Supplementary note: single substitutions in a nanobody modelled against a DUF6388 family protein from Pseudomonas

The target is a DUF6388 family protein from an unclassified Pseudomonas; DUF marks a domain of unknown function, and the chain shown may be one domain of a longer protein. The binder is a nanobody, a single antibody domain that reaches its target mainly through three variable loops, the CDRs. Nothing here was tested at the bench: the structures and the effects on binding all come from computation. Residues are numbered sequentially along each chain as shown, not by an antibody scheme.

Target sequence: MDIESRYNAASAKYFAQNPALTQEIEAAIAASLAEIQAVGSTVEQERELRQMEAFATEAIDRGLEIHELVIRLLADSPEQAQAWQLEHHRQVAGSLGMDWEQYKAMNLIG

Starting nanobody: QVQLVESGGGLVQAGASLRLSCAASGSRPGSTFQYHGWYRQAPGKQRELVAAINFRSGGTNYADSVKGRFTISRDRAKNMVYLQMNSLKPEDTAVYYCNFLETWGYKNEVSWGQGTQVTVSS

In the starting model the nanobody lies across a mostly helical face of the target. Tyr35, in the first CDR, packs on target Val92, Leu96, Tyr103, Met106 and Asn107 and hydrogen-bonds to Tyr103 and Asn107. Close by, Asn61 of the second CDR packs on target Gln102 and Met106, Asn54 hydrogen-bonds to Asn107, and Ala52 and the framework residue Leu49 meet Met98. Arg56 packs on Glu65 in a target loop. The third CDR spans the rest: Leu101 lies on target Leu96, Thr103 on Ile66, Trp104 on Met52, and Val110 on Ser95, while Asn108 hydrogen-bonds to Gln91. Tyr106 reaches the target's first helix, where it packs on Glu4 and Tyr7 and hydrogen-bonds to Glu4. The starting design is the first incumbent, and each mutant below is compared with the incumbent of its moment.

The first mutant carries tyrosine 106 to phenylalanine, in the third CDR. The substitution keeps the aromatic ring but removes the hydroxyl, and with it the hydrogen bond to target Glu4. It is predicted to be tolerated, with binding about level with the incumbent, which stays in place. Phe106 still packs on Glu4 and Tyr7, so the ring probably supplies most of what this position offers.

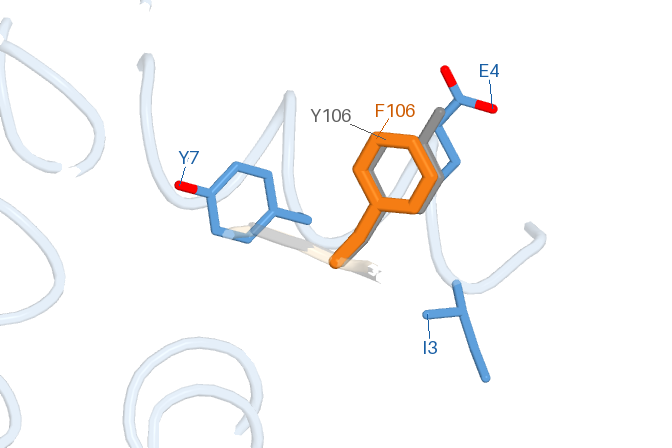
Tyrosine 106 to phenylalanine, with the old side chain in gray, the new one in orange and target residues Ile3, Glu4 and Tyr7 in blue. In every panel, a dashed line is a polar contact in that particular model; the text follows the consensus of the predictions, so the two can differ.

Next comes glycine 30 to tyrosine, in the first CDR. Glycine has no side chain, and here it only grazes target Met52, Glu53, Ala56 and Ile66. The mutant is a poorer predicted binder, and Gly30 is retained. Tyr30 does pack on Glu53, but the contact between Ala52 and target Met98 disappears. One likely reason is that a large ring gains little from a charged glutamate while taking up room that glycine leaves free.

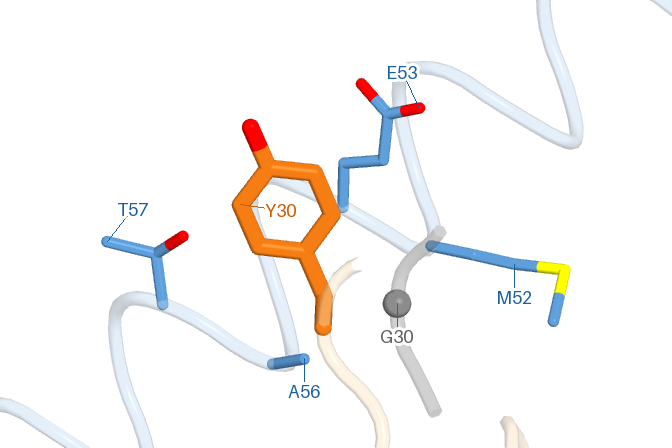
Glycine 30 to tyrosine, shown with target residues Met52, Glu53, Ala56 and Thr57.

Glycine 30 to phenylalanine puts a ring without a hydroxyl at the same place, again replacing a residue that makes only glancing contact with the target. This substitution too is computed to be unfavorable, and the incumbent is unchanged. Phe30 packs on Glu53, just as tyrosine does, while Thr103 no longer packs on target Ile66. Since both aromatic residues fall short, the bulk of the ring is a more likely cause than the hydroxyl.

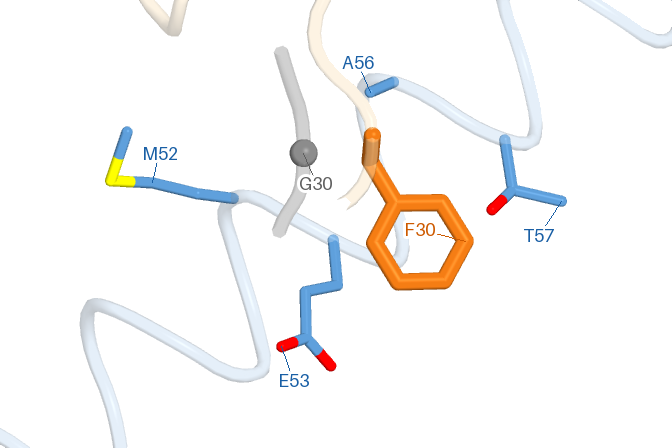
Glycine 30 to phenylalanine, shown with target residues Met52, Glu53, Ala56 and Thr57.

Glutamate 109 to proline changes the third CDR between Asn108 and Val110, two residues that do touch the target. Glu109 itself has no steady contact there. The mutant is a better predicted binder, so Pro109 is carried forward in a new incumbent. The proline makes no steady target contact either; elsewhere, Pro29 now packs on target Glu53 and Tyr106 on Ile3. Proline restricts the backbone, which may help hold the loop in a suitable shape, though the contacts do not prove it.

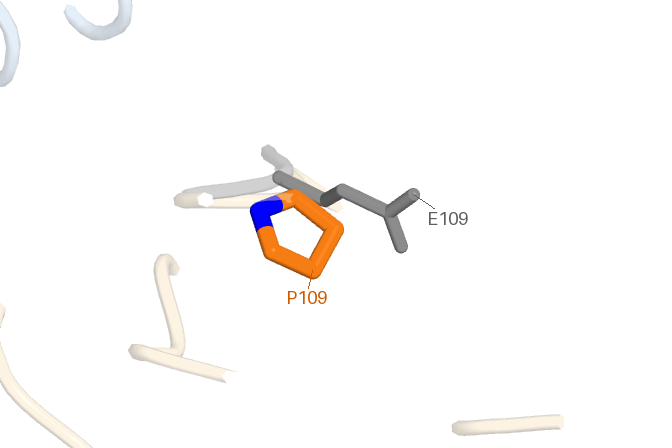
Glutamate 109 to proline, a position with no target residue close enough to be drawn.

On the Pro109 background, phenylalanine 55 to tryptophan enlarges an aromatic side chain in the second CDR. Phe55 has no steady contact with the target. The predicted effect is close to nil, and Phe55 stays. Trp55 does not reach the target either, although Asn61 now packs on Met98. A swap of one aromatic residue for another away from the interface would be expected to matter little.

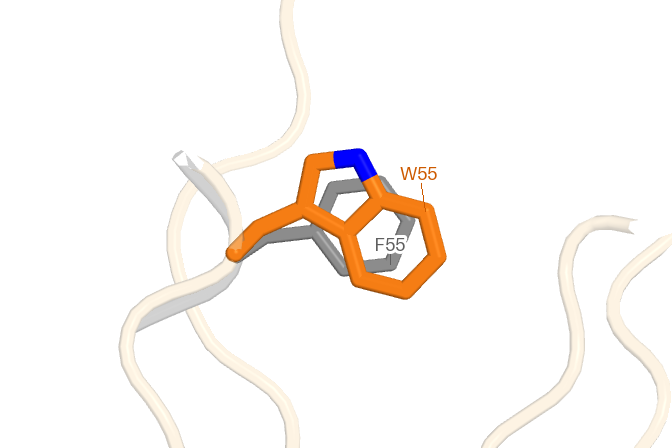
Phenylalanine 55 to tryptophan, a position with no target residue close enough to be drawn.

Histidine 36 to alanine trims a side chain in the first CDR, right beside the heavily engaged Tyr35. His36 makes no steady contact with the target. Here the model computes a favorable change, and Ala36 joins Pro109 in the incumbent. The contacts do not explain this gain: Ala36 touches nothing on the target, and some packing is lost elsewhere, namely Thr32 on Ile60, Leu101 on Val92 and Tyr106 on Ile3.

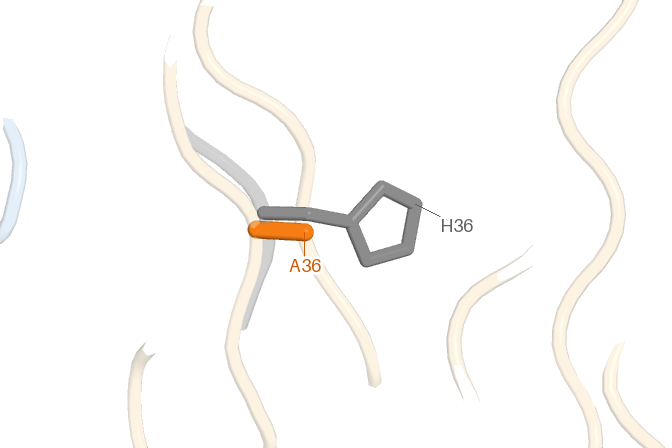
Histidine 36 to alanine, a position with no target residue close enough to be drawn.

With both changes in place, leucine 101 to phenylalanine is tried in the third CDR. Leu101 packs on target Leu96, one greasy side chain against another. The substitution brings a large predicted loss, and Leu101 remains. Phe101 packs on both Ser95 and Leu96, and Gln34 gains a hydrogen bond to Glu65, yet other contacts go: Ala52 with Met98, Val110 with Ser95, and the hydrogen bond from Arg56 to the backbone of Gly63. The larger ring probably fits its own spot only by disturbing its neighbors.

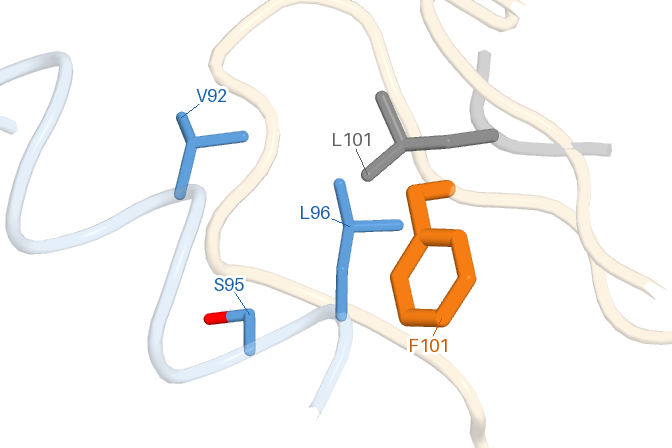
Leucine 101 to phenylalanine, shown with target residues Val92, Ser95 and Leu96.

Tyrosine 106 to phenylalanine now returns, this time alongside Pro109 and Ala36. Tyr106 again packs on target Glu4 and Tyr7 and hydrogen-bonds to Glu4. Predicted binding is essentially unchanged, and tyrosine is kept. Phe106 packs on Ile3 as well as on Glu4 and Tyr7. As on the starting background, the ring seems able to do without the hydroxyl.

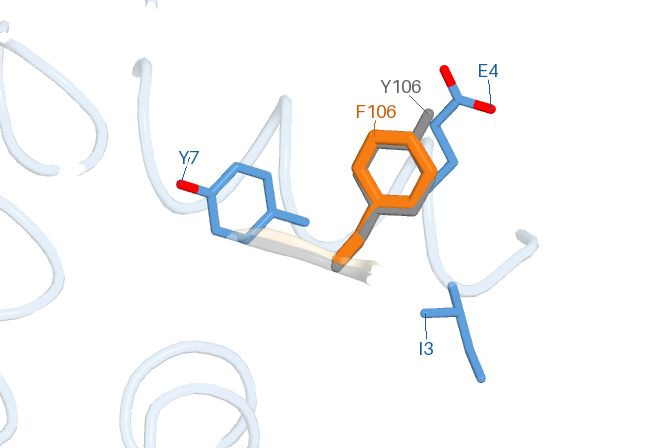
Tyrosine 106 to phenylalanine on the later background, shown with target residues Ile3, Glu4 and Tyr7.

Threonine 103 to phenylalanine replaces a small side chain of the third CDR that packs on target Ile66. The mutant comes out level with the incumbent, which is not replaced. Phe103 packs on Glu65, His88 and Val92 rather than on Ile66, and Asn61 picks up Met98. The new contacts are more numerous but bring no predicted advantage, perhaps because one set of contacts is simply traded for another.

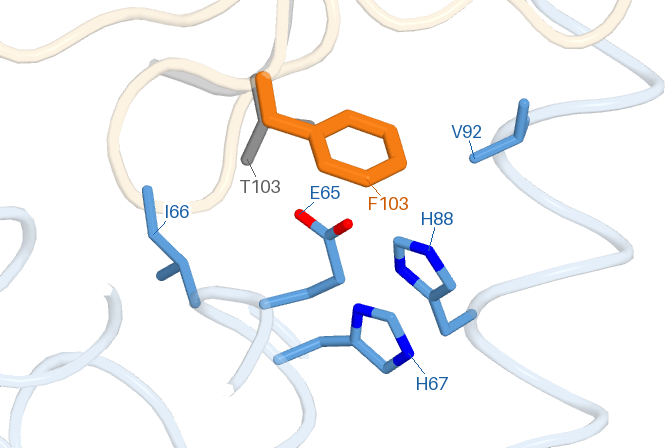
Threonine 103 to phenylalanine, shown with target residues Glu65, Ile66, His67, His88 and Val92.

Asparagine 61 to glutamine lengthens a polar side chain in the second CDR. Asn61 packs on target Gln102 and Met106. The change is predicted to be tolerated, with no gain that would displace the incumbent. Gln61 keeps Gln102 but exchanges Met106 for Met98. The two side chains share the same amide chemistry, so a near-neutral result is unsurprising.

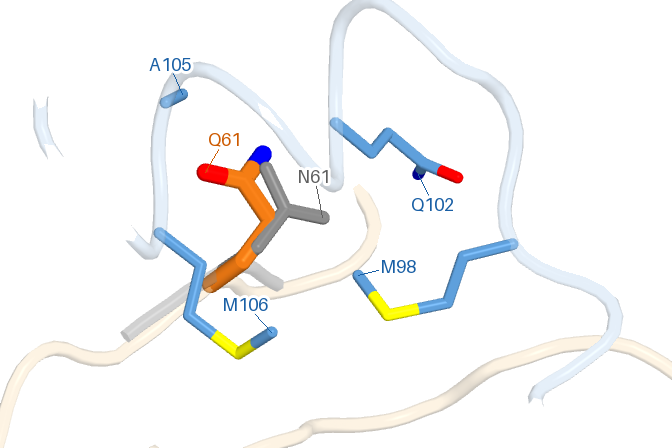
Asparagine 61 to glutamine, shown with target residues Met98, Gln102, Ala105 and Met106.

Tyrosine 106 to leucine keeps a greasy side chain at this position but removes the aromatic ring that packs on target Glu4 and Tyr7, along with the hydrogen bond to Glu4. It is predicted to be strongly damaging, and Tyr106 stays. Leu106 does no more than brush Ile3. New packing by Asn61 on Met98 and by Leu101 on Val92 does not make up for this. Because phenylalanine is tolerated here, the missing ring is a likelier cause than the missing hydrogen bond.

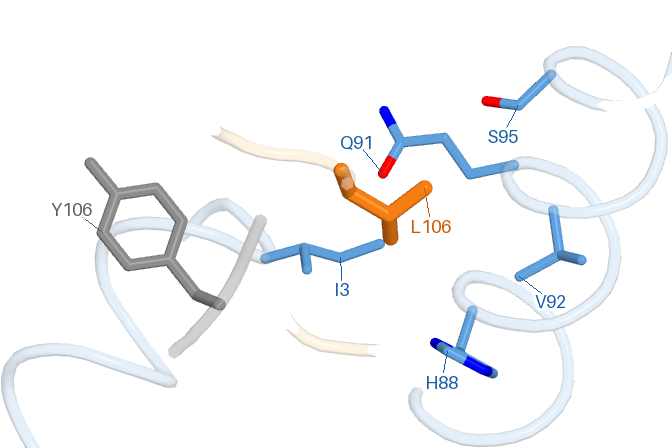
Tyrosine 106 to leucine, with the old binder laid onto the new pose and target residues Ile3, His88, Gln91, Val92 and Ser95 drawn.

Leucine 101 to histidine places a polar ring where leucine packs on target Leu96. The predicted effect is strongly negative, and the leucine is retained. His101 packs on Ser95 and Leu96 and even hydrogen-bonds to Ser95, while Asn61 reaches Met98 and Tyr106 reaches Ile3. Against that, the salt bridge between Arg56 and target Glu65 is lost, as are the contacts of Ala52 with Met98 and Val110 with Ser95. Phenylalanine also costs those last two contacts, so a ring of either polarity appears to suit this position poorly.

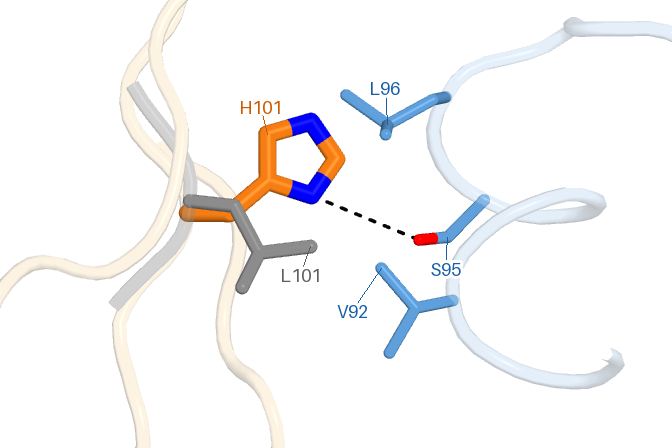
Leucine 101 to histidine, shown with target residues Val92, Ser95 and Leu96.

Threonine 60 to isoleucine makes a side chain at the end of the second CDR more hydrophobic. Thr60 lies at the margin, only skimming target Ala105 and Met106. The mutant is neither a better nor a poorer predicted binder to any clear degree, and the incumbent holds. Ile60 skims the same two residues, so the added greasy surface finds little to cover.

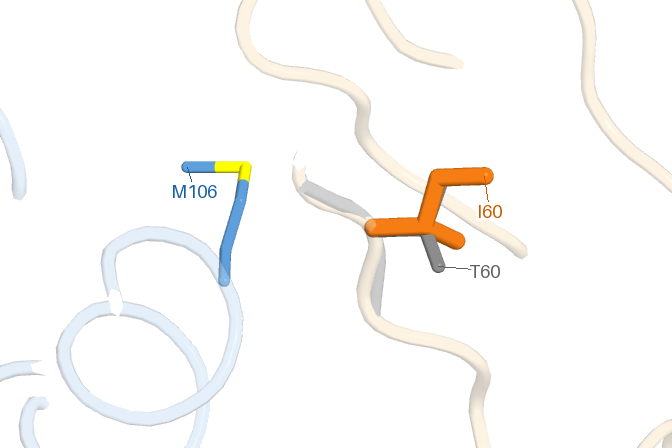
Threonine 60 to isoleucine, shown with target residue Met106.

Glycine 105 to leucine adds a side chain in the third CDR, between Trp104 and Tyr106. Gly105 passes close to target Tyr7, Met52 and Ile66 without firm packing. A large predicted loss follows, and glycine stays. Leu105 has no steady target contact, and the whole nanobody shifts on the target. Leu101 gains Val92 and Ser95, and Trp104 gains Tyr7, but the contacts of Ala52 with Met98 and Thr103 with Ile66 go, as does the hydrogen bond from Arg56 to the backbone of Gly63. There is probably no room for a bulky side chain here.

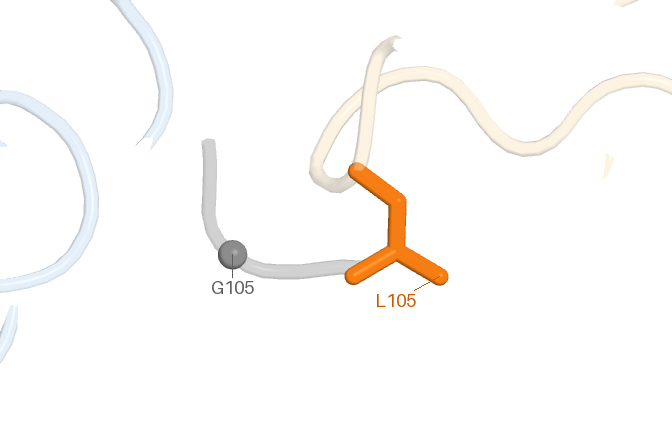
Glycine 105 to leucine, with the old binder laid onto the new pose and no target residue close enough to be drawn.

Tyrosine 106 to valine puts a small, branched, greasy side chain where the tyrosine packs on target Glu4 and Tyr7 and hydrogen-bonds to Glu4. The mutant is a far poorer predicted binder, and the incumbent is untouched. Val106 still packs on Ile3, Glu4 and Tyr7, so the list of contacts alone does not account for the drop. A smaller side chain without a ring probably fills the space less well.

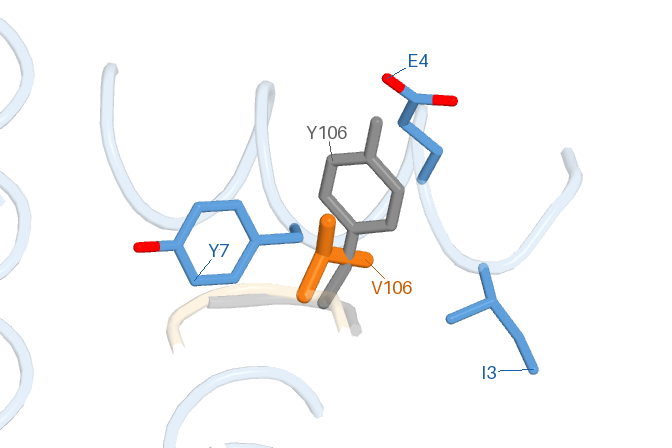
Tyrosine 106 to valine, shown with target residues Ile3, Glu4 and Tyr7.

Tyrosine 35 to serine cuts back the most connected residue of the first CDR, which packs on target Val92, Leu96, Tyr103, Met106 and Asn107 and hydrogen-bonds to Tyr103 and Asn107. The substitution is computed to be unfavorable, and Tyr35 is kept. Ser35 merely skims Leu96 and Met106. Thr32 gains Ile60, Leu101 gains Val92 and Tyr106 gains Ile3, without offsetting the loss. A small polar side chain is likely to cover too little of this greasy patch.

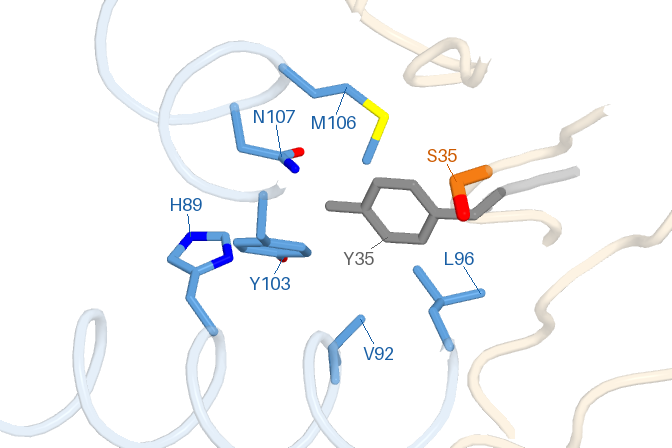
Tyrosine 35 to serine, shown with target residues His89, Val92, Leu96, Tyr103, Met106 and Asn107.

Glycine 105 to valine tests a smaller side chain than leucine at the point where glycine passes close to target Tyr7, Met52 and Ile66. It is predicted to be severely damaging, and Gly105 remains. Val105 makes no steady contact, and the nanobody again shifts. Leu101 gains Val92 and Ser95, while Tyr106 loses both its packing on Glu4 and its hydrogen bond there, and Ala52 loses Met98. Even a modest greasy side chain seems to be too much here.

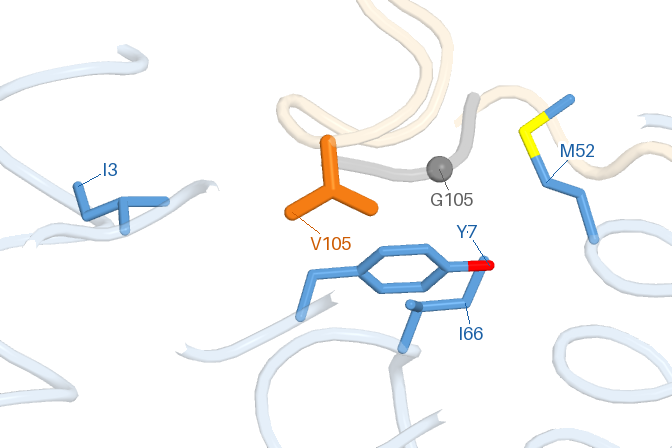
Glycine 105 to valine, shown with target residues Ile3, Tyr7, Met52 and Ile66.

Threonine 60 to aspartate brings a negative charge to the margin of the second CDR, where threonine skims target Ala105 and Met106. Predicted binding stays about the same, and threonine is kept. Asp60 grazes the same pair. With so little contact, neither charge nor greasiness appears to count for much at this position.

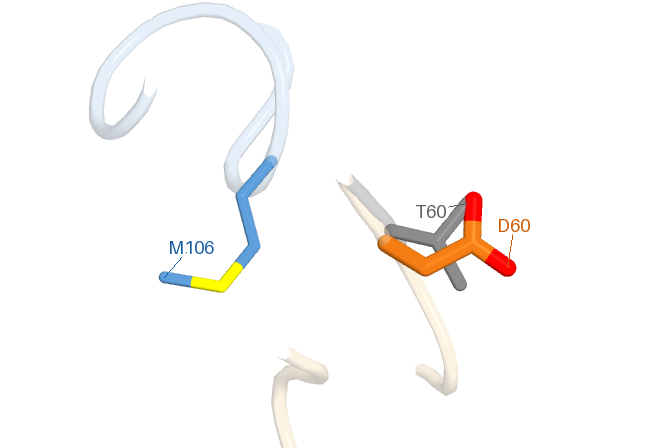
Threonine 60 to aspartate, shown with target residue Met106.

Tyrosine 35 to leucine removes the ring and hydroxyl but leaves a sizeable greasy side chain. The tyrosine packs on target Val92, Leu96, Tyr103, Met106 and Asn107, with hydrogen bonds to Tyr103 and Asn107. Despite that, the exchange is predicted to be tolerated, and the incumbent stands. Leu35 packs only on Met106. Thr32 gains Ile60, Leu101 gains Val92 and Gln34 hydrogen-bonds to His88, whereas Tyr39 loses its hydrogen bond to the backbone of Leu96, Ala52 loses Met98 and Asn61 loses Gln102. Serine fares worse here, so greasy bulk probably matters more than the tyrosine's hydrogen bonds.

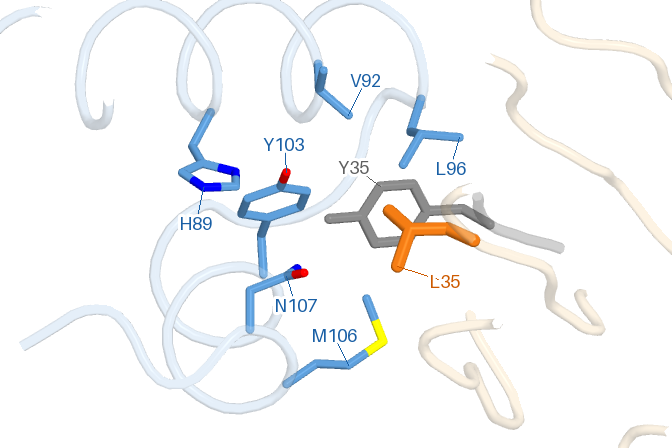
Tyrosine 35 to leucine, shown with target residues His89, Val92, Leu96, Tyr103, Met106 and Asn107.

The best design overall is therefore the starting nanobody with two substitutions, glutamate 109 to proline and histidine 36 to alanine. It is a better predicted binder than the start.

Final nanobody: QVQLVESGGGLVQAGASLRLSCAASGSRPGSTFQYAGWYRQAPGKQRELVAAINFRSGGTNYADSVKGRFTISRDRAKNMVYLQMNSLKPEDTAVYYCNFLETWGYKNPVSWGQGTQVTVSS

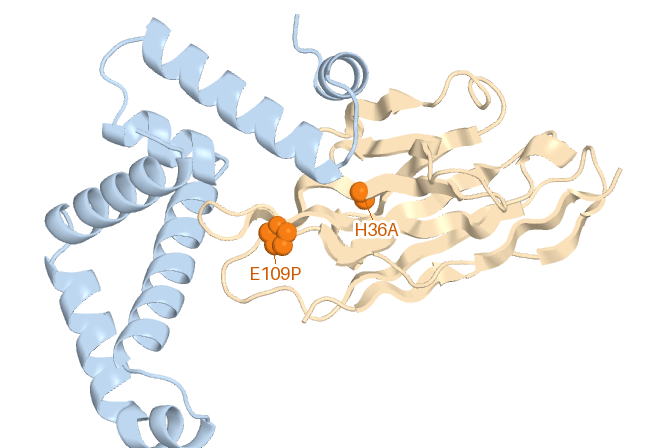
The whole final complex, with the target in pale blue, the binder in pale orange and the side chains that differ from the start as orange spheres.

Taken together, the predictions favor a binder that meets this target with a few well-fitted side chains. At binder position 106, facing target Glu4 and Tyr7, they favor an aromatic ring: tyrosine and phenylalanine are about equal, while leucine and valine cost a great deal. Position 101, over target Leu96, favors leucine, and both rings tried there are strongly unfavorable. Position 35, near target Met106, appears to need greasy bulk, since leucine stands in for tyrosine and serine does not. Position 105 favors glycine, as both side chains tried there shift the nanobody and bring large predicted losses. Position 30 also favors glycine over a large aromatic residue, though nothing smaller is tried.

Two gains come from residues that do not touch the target: proline at 109 and alanine at 36. Each is isolated by its own mutant, but the reasons remain uncertain. Positions 55, 60, 61 and 103 tolerate the changes tried and offer no clear route to improvement. The model also shows Arg56 pairing with target Glu65, Asn54 and Asn108 hydrogen-bonding to Asn107 and Gln91, and Trp104 packing on Met52; none of these four is varied, so their importance is untested even by prediction. What to avoid, on this evidence, is bulk at the glycines, a ring at position 101, the loss of the ring at position 106, and the assumption that more contacts mean stronger predicted binding.